How does a small protein grip a surface that is part oil and part water-loving? This site, on a RecJ OB domain-containing protein from Helicobacter, combines a phenylalanine-rich patch, a proline-rich loop and an exposed strand edge with charges nearby. A binder has to cover the nonpolar parts while satisfying the polar groups beside them.

Target sequence: MLFKAQSLEVFFSPEFLELYAKGEPYGVGNPTPLFEVCAPLKSWRFLGRTGQHIELILEDHTALLVCKWWFCPPKHHIHFCPPNSLCLVGEFDPFDKELKCLEIKL

Starting binder, a 76-residue miniprotein: NNEENEEGLTEEEIIRRIERLERLIYKPDPELQEKVKKFIRSLIRKGKSLRYIARSLRLVLNFLRMGFEVELIPDQ

The predicted pose of the binder on its target:
């Protein structure tokens, strides 16, 4: 199941965080929600010693969302062109309030 | 307690949960309703538990009410 956010601020709302927490633990036998977010790319950088990971910062008129893409395939780097919009798909990290990126929608 | 009814989801229970989903959407959407029915039937055919299906529907209902759009991806 893929849930498309209309704005970035939703991930910081108490209502969302409470509803997300009520569904935990996610995993085998308990469907993990996936979220799609589309917003302008503010900035990005490499993470890790060999640059194998990516941090993306998305920004709309409501909020900033940090997205982490662990072991991001290098073929996707061509799409990271601020201030253009990206559509990212991932799992939500409720502790850091970040998106764990799994895919890019082109 | 959803755990007590984990043996097989009946068609009647599926229909009831689909009807509840439709009523919680402030505007009826027959296209969405049909997509939800097909998704749930696919989960039943794949042998997903009643608990798994009920949690899937709960996620759909909760996040739709918060203004998310939903895309029902067939389980791989």
């Amino acid at each position: 199941m893929l849930f498309k956010a209309q704005s970035l601020e939703v991930f910081f709302s108490p209502e969302f965080l409470e509803l997300y927490a009520k569904g935990e633990p996610y995993g085998v036998g308990n469907p993990t929600p996936l979220f799609e977010v589309c917003a302008p790319l503010k900035s990005w950088r490499f993470l890790g010693r060999t640059g194998q990971h990516i941090e993306l910062i998305l920004e709309d008129h409501t909020a900033l969302l940090v997205c982490k893409w662990w072991f991001c395939p290098p073929k996707h780097h061509i799409h990271f062109c601020p201030p253009n919009s990206l559509c990212l798909v991932g799992e939500f990290d409720p502790f850091d309030k970040e998106l764990k990126c799994l895919e890019i929608k082109l | 307690n959803n755990e007590e009814n984990e043996e097989g989801l009946t068609e009647e229970e599926i229909i009831r949960r689909i009807e509840r989903l439709e009523r919680l959407i402030y505007k009826p959407d027959p296209e969405l309703q049909e997509k939800v029915k097909k998704f749930i039937r696919s989960l039943i055919r794949k042998g997903k538990s009643l608990r798994y299906i009920a949690r899937s529907l709960r996620l759909v209902l909760n996040f739709l009410r918060m203004g998310f759009e939903v895309e029902l991806i067939p389980d791989q």

The binder lays its third helix and the following loop across the site, and pairs a strand with the target's Leu2 and Lys4. All structures and binding effects here, however believable, are computed rather than measured. Every substitution is in the binder, and each design is compared with the baseline, the best design up to that point.

## Design 1: Q33R, S56A, I73F

The Q33R, S56A, I73F variant is predicted to be a far better binder than the starting design. In helix 3, Ser56 touches target Met1, whereas Ala56 also reaches target Pro31; a methyl group may suit these nonpolar neighbours better than a hydroxyl. Nearby, binder Arg55 gains hydrogen bonds to the target backbone at Glu24 and Pro25. Binder position 33 makes no lasting contact, and Phe73 loses the isoleucine's contact with target Leu2. The credit cannot be divided, and all three substitutions enter the baseline.

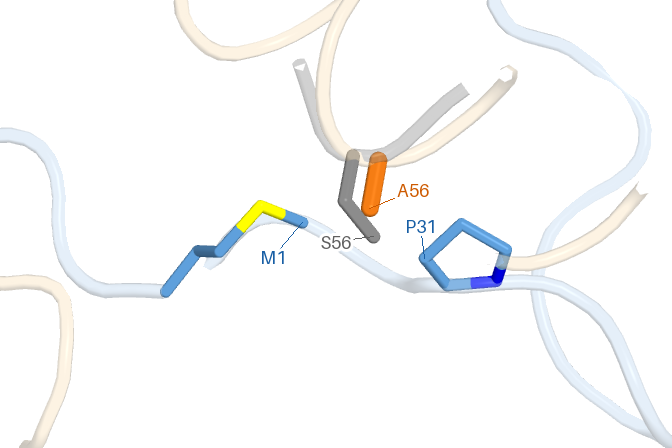
S56A beside target Met1 and Pro31, with the old side chain gray, the new one orange and target residues blue. Dashes in these pictures mark polar contacts in a single prediction; some don't hold up in repeat predictions, and the text doesn't count them.

## Design 2: E11D, R33G, E71R

With E11D, R33G and E71R in place, the binder is expected to bind better. Only position 71, on the binder's strand, meets the target, and it keeps its backbone hydrogen bond to Leu2. Glutamate there forms a salt bridge with target Lys105 but lies near target Glu36. Arginine removes that acidic clash at the price of a like charge near Lys105. The trade may be favorable, though it is not tested alone. All three carry forward.

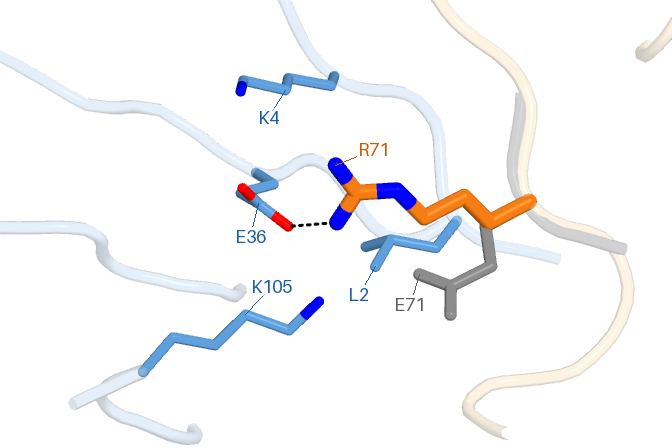
E71R with target Leu2, Lys4, Glu36 and Lys105.

## Design 3: A56L, F63R, F68L

A56L, F63R and F68L may render the binder far less potent, and no reliable complex is predicted. In the baseline, binder Phe63 and Phe68 share target Phe3, Phe16 and Phe35, with Phe68 also reaching Val10 and Phe11. Arginine would bring charge into this oily patch, leucine at 68 would cover less of it, and leucine at 56 could crowd target Met1 and Pro31. Any of these could matter. The baseline stands.

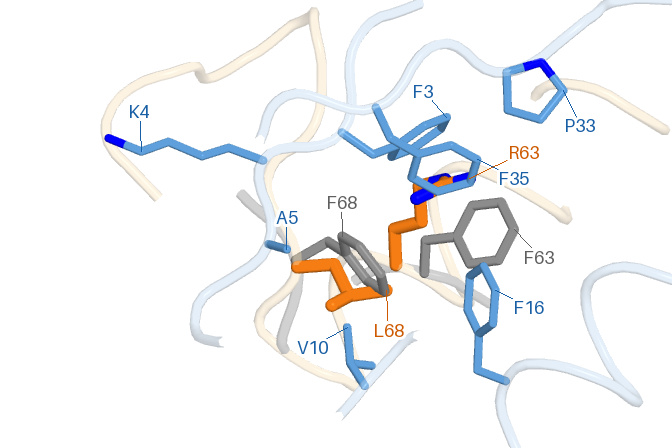
F68L and F63R laid onto the earlier pose, near target Phe3, Val10, Phe16 and Phe35.

## Design 4: I40V, L64A

Against this target, the I40V, L64A variant is modelled as a better binder than the baseline. Both substitutions shrink helical side chains that have no steady contact with the target before or after. Binder Arg51 gains a hydrogen bond to target Asn30, perhaps through a shift in helix packing, but the contacts offer no direct explanation. Both substitutions are kept.

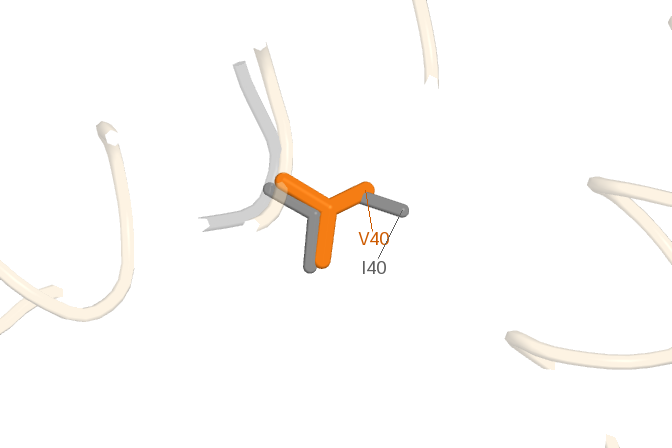
I40V, with no target residue close enough to draw.

## Design 5: I14L, N62A, R71E

Once I14L, N62A and R71E are introduced, predicted binding is far worse. In the current baseline, binder Arg71 forms a salt bridge with target Glu36, despite lying near target Lys4 and Lys105. Glutamate pairs with Lys105 instead and restores the like charge beside Glu36. Binder Ala62 still touches target Leu19, position 14 stays off the interface, and Arg51 loses its bond to target Asn30. The charge reversal is a reasonable suspect, and nothing is kept.

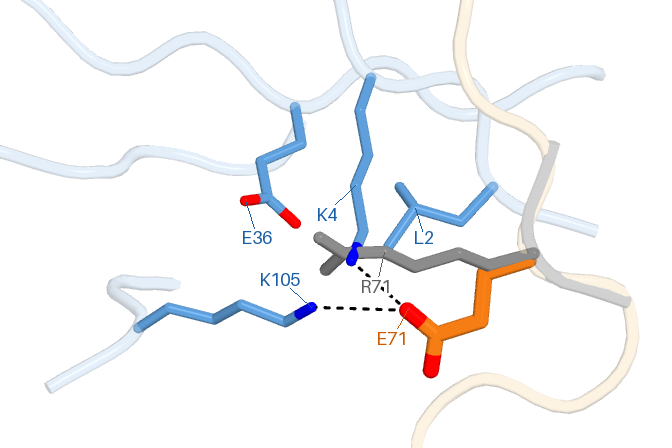
R71E with target Leu2, Lys4, Glu36 and Lys105.

## Design 6: E4A, I15E, N62H

E4A, I15E and N62H are predicted to make the binder far less potent. Binder His62 rests on target Leu19 as asparagine does, and binder positions 4 and 15 have no steady contact. Yet the hold on the target's loop loosens, with hydrogen bonds to Asn30 and Glu24 lost. Replacing a helical isoleucine with a charge might disturb the binder's fold, but the local contacts do not explain the drop. The baseline is unchanged.

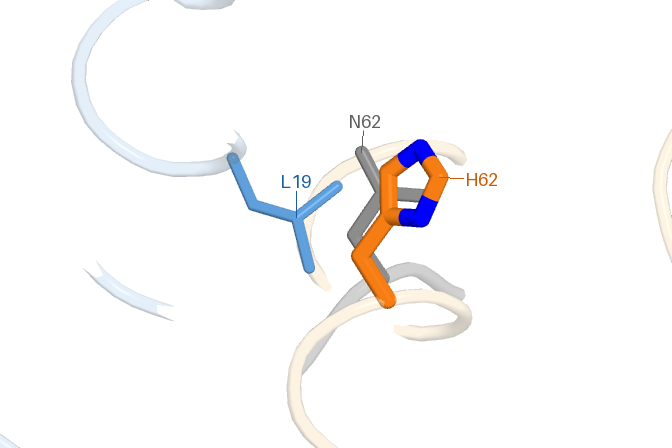
N62H beside target Leu19.

## Design 7: Y52F, G67Y, F68D

The Y52F, G67Y, F68D variant is computed to be a far worse binder, with no dependable docking arrangement. Aspartate would put a small, charged group where binder Phe68 fills the target's aromatic patch, a likely source of trouble. Tyrosine at 67 also adds bulk to a loop that only grazes target Gln6, while Y52F removes a hydroxyl from the ring lying on target Gly29, Asn30 and Pro31. None is retained.

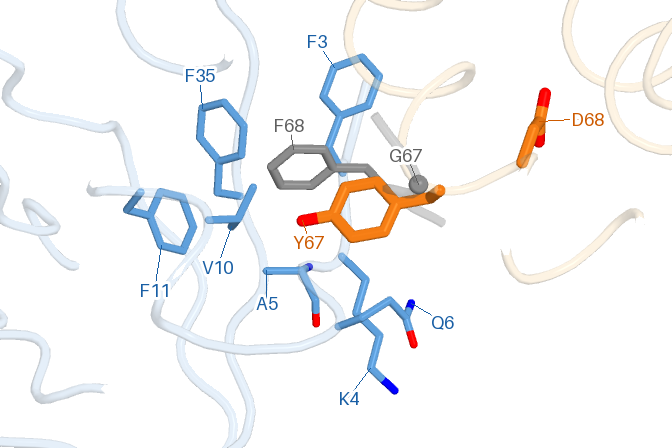
F68D and G67Y laid onto the earlier pose, near target Phe3, Gln6, Phe11 and Phe35.

## Design 8: F39L, R55N

With F39L and R55N, the binder is expected to bind worse. Leucine at 39, in helix 2, preserves the contact with target Met1. Binder Arg55 reaches the backbone of target Glu24 and lies against Pro31, whereas the shorter asparagine bonds to target Asn30, and binder Arg51 loses that partner. One hydrogen bond may not be worth another here. We keep the baseline.

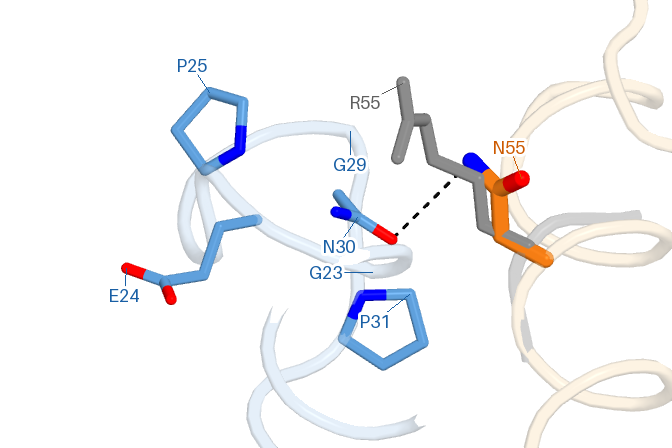
R55N beside the target loop, including Glu24, Asn30 and Pro31.

## Design 9: D11E, V40I, R71E

D11E, V40I and R71E may leave the binder far less potent, according to the prediction. All three restore starting residues, and only position 71 touches the target. Its backbone pairing survives, but it again trades the salt bridge with target Glu36 for one with Lys105. Since R71E also accompanies the large loss in design 5, the case for arginine grows, although neither design isolates it. The baseline stays.

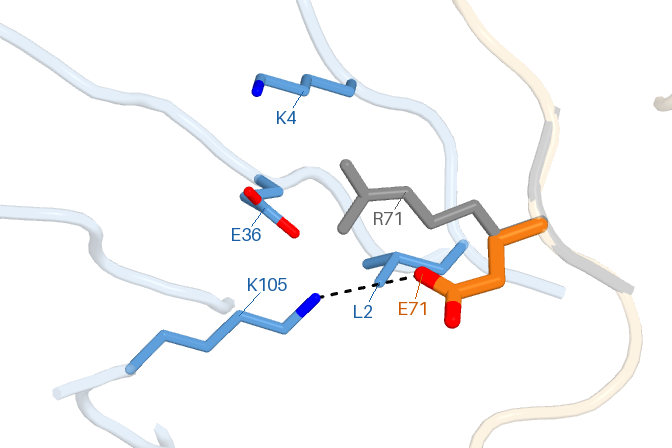
R71E among target Leu2, Lys4, Glu36 and Lys105.

## Design 10: R55Q, F63L

The R55Q, F63L variant is predicted to be a worse binder than the baseline. Binder Gln55 keeps contact with target Pro31 but bonds to Asn30 instead of the Glu24 backbone. Binder Leu63 still meets target Phe3, Phe16 and Phe35 and adds Leu19, but gives up Tyr20 and Pro33. Leucine is suitably nonpolar, yet it may fill this space less well than a broad ring. Neither substitution is adopted.

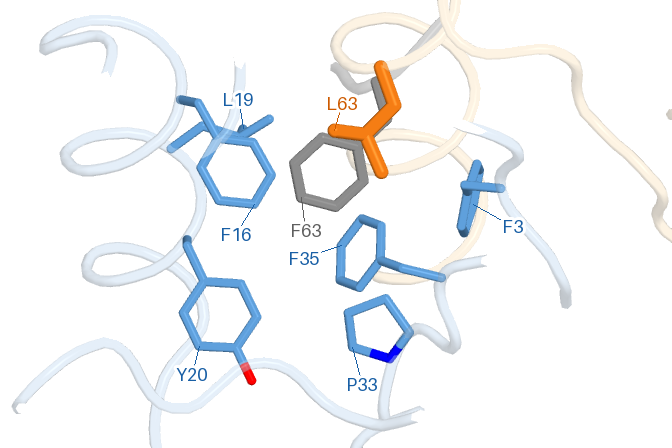
F63L among target Phe3, Phe16, Leu19, Tyr20, Pro33 and Phe35.

## Design 11: R55S, A56T

With R55S and A56T in place, modelled binding is weaker. Binder Ser55 loses the bond to target Glu24 and only brushes Asn30 and Pro31. Binder Thr56 keeps target Met1 but loses Pro31, resembling the original serine. New contacts with target Leu2 and Phe3 apparently do not compensate. Asparagine, glutamine and serine at 55 all miss Glu24, which suggests that arginine's reach matters. The baseline holds.

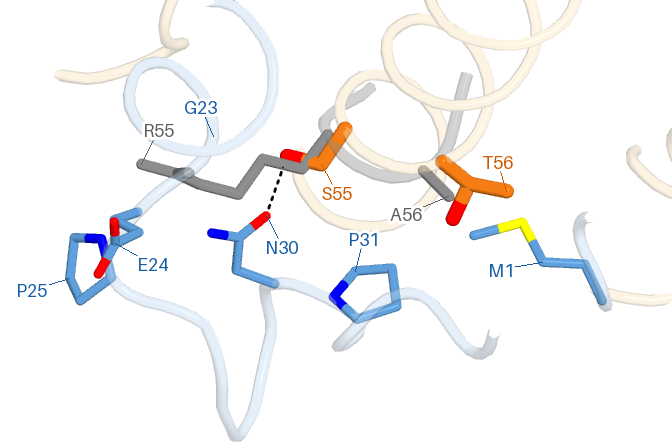
R55S and A56T near target Met1, Glu24, Asn30 and Pro31.

## Design 12: N62Y, F63L, M66Y

N62Y, F63L and M66Y are expected to render the binder far less potent. Binder Tyr62 stays on target Leu19, and Leu63 again misses target Tyr20 and Pro33. Binder Met66 lies against target Glu15, Phe16 and Leu19, but the stiffer tyrosine loses Phe16. Binder Gly67 gains a backbone hydrogen bond to target Gln6, while the bonds to Glu24 and Asn30 disappear. The added rings may shift the helix out of position. Nothing carries forward.

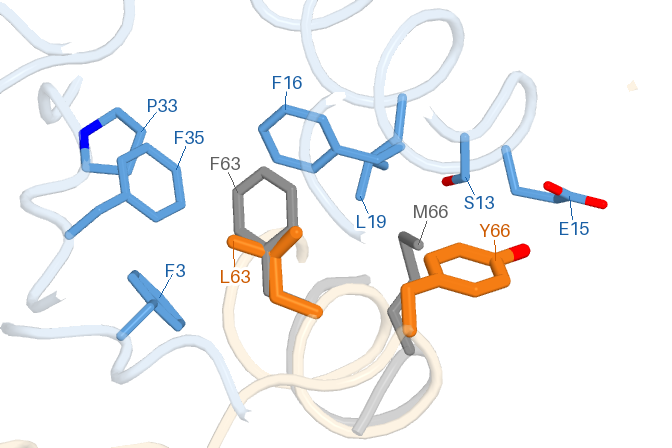
F63L and M66Y near target Phe3, Glu15, Phe16, Leu19 and Phe35.

## Design 13: M66Y, F68W, E69Y

The M66Y, F68W, E69Y variant is predicted to bind far worse than the baseline, and its placement on the target is uncertain. Tryptophan is aromatic but may be too large for the space that binder Phe68 occupies. The tyrosines add bulk on either side, including at position 69, whose backbone pairs with target Lys4. Crowding is plausible, though there are no trustworthy new contacts to confirm it. The baseline remains.

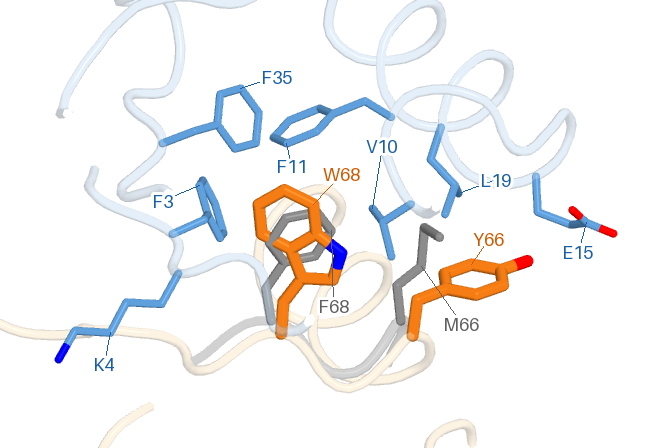
F68W and M66Y near target Phe3, Val10, Phe11, Glu15, Leu19 and Phe35.

## Design 14: R51E, Y52E, M66K

Carrying R51E, Y52E and M66K, the binder is computed to bind far worse. Neither glutamate engages the target, so binder Arg51's bond to target Asn30 and Tyr52's cover of target Gly29, Asn30 and Pro31 are gone. Binder Lys66 forms a salt bridge with target Glu15 but loses Phe16. An exposed ion pair competes with water and may repay little of the lost packing. All three are dropped.

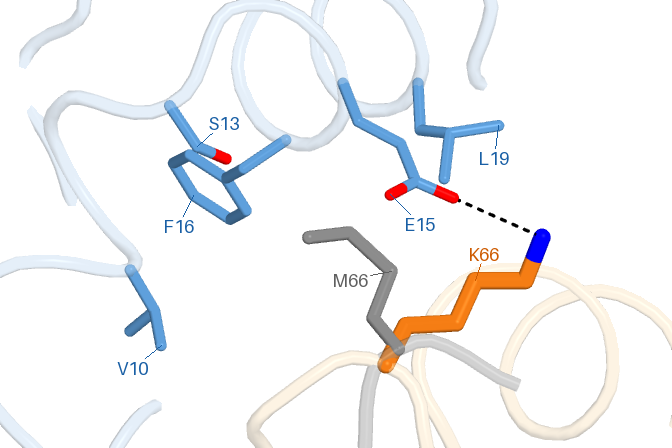
M66K with target Val10, Ser13, Glu15, Phe16 and Leu19.

## Design 15: R51Y, L59Q, V60T

R51Y, L59Q and V60T may make the binder far less potent in the model. Binder Leu59 spans target Met1, Tyr26, Pro31 and Pro33. Glutamine bonds to the Pro31 backbone and touches Phe3 and Pro33, but abandons Met1 and Tyr26. Binder Thr60 touches target Met1 where valine meets Phe3, and Tyr51 makes no lasting contact. Polar groups at 59 and 60 probably pay a price for leaving water. The baseline is retained.

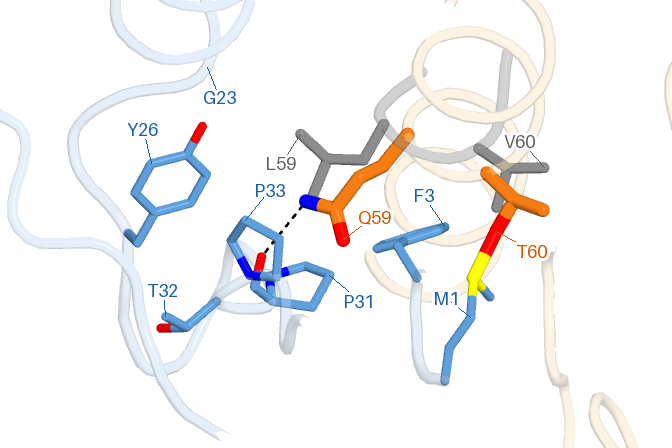
L59Q and V60T near target Met1, Phe3, Tyr26, Pro31 and Pro33.

## Design 16: E4A, R41K, R51K

The E4A, R41K, R51K variant is predicted to be about as good a binder as the baseline. Binder positions 4 and 41 remain off the interface, and Lys51 loses arginine's hydrogen bond to target Asn30. That bond therefore looks dispensable, and its loss is unlikely to explain the earlier drops by itself. Likewise, E4A is probably not the main cause in design 6. The baseline does not change.

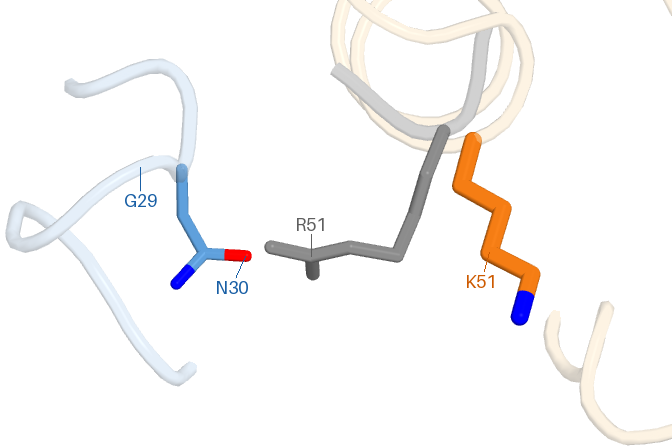
R51K near target Gly29 and Asn30.

## What the target asks of a binder

The best overall is design 4, predicted to bind far better than the start. It carries E11D, Q33G, I40V, S56A, L64A, E71R and I73F.

Final sequence: NNEENEEGLTDEEIIRRIERLERLIYKPDPELGEKVKKFVRSLIRKGKSLRYIARALRLVLNFARMGFEVRLFPDQ

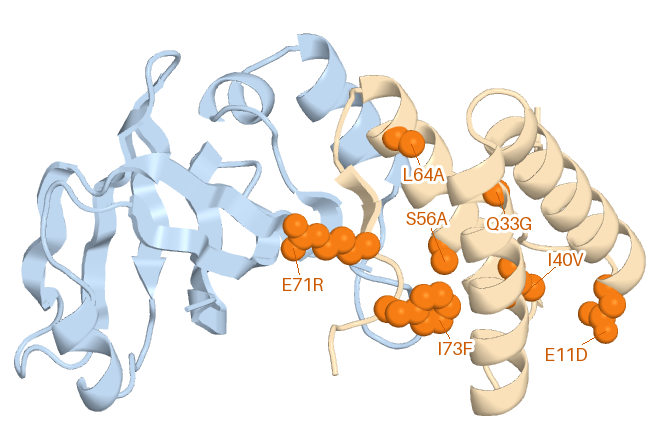
The final complex, with the target pale blue, the binder pale orange and side chains that differ from the start as orange spheres.

Because substitutions come in groups, each preference is an inference. The predictions favor a nonpolar centre, with binder Phe63 and Phe68 on the target's aromatic patch, flexible Met66 reaching target Phe16, and Leu59 and Val60 covering the neighbouring surface. Along the target's loop, they favor a small Ala56 against Pro31, an aromatic Tyr52, and a long Arg55 that reaches the Glu24 backbone. Binder position 51 tolerates lysine as well as arginine.

On the strand, the favored arrangement pairs the backbone of binder residues 69 and 71 with target Lys4 and Leu2, and places arginine at 71 near target Glu36. The predictions argue against glutamate at 71, shorter side chains at 55, charged or polar groups in the nonpolar centre, and larger rings at 66 and 68. A new hydrogen bond or salt bridge is best avoided when it costs close nonpolar packing.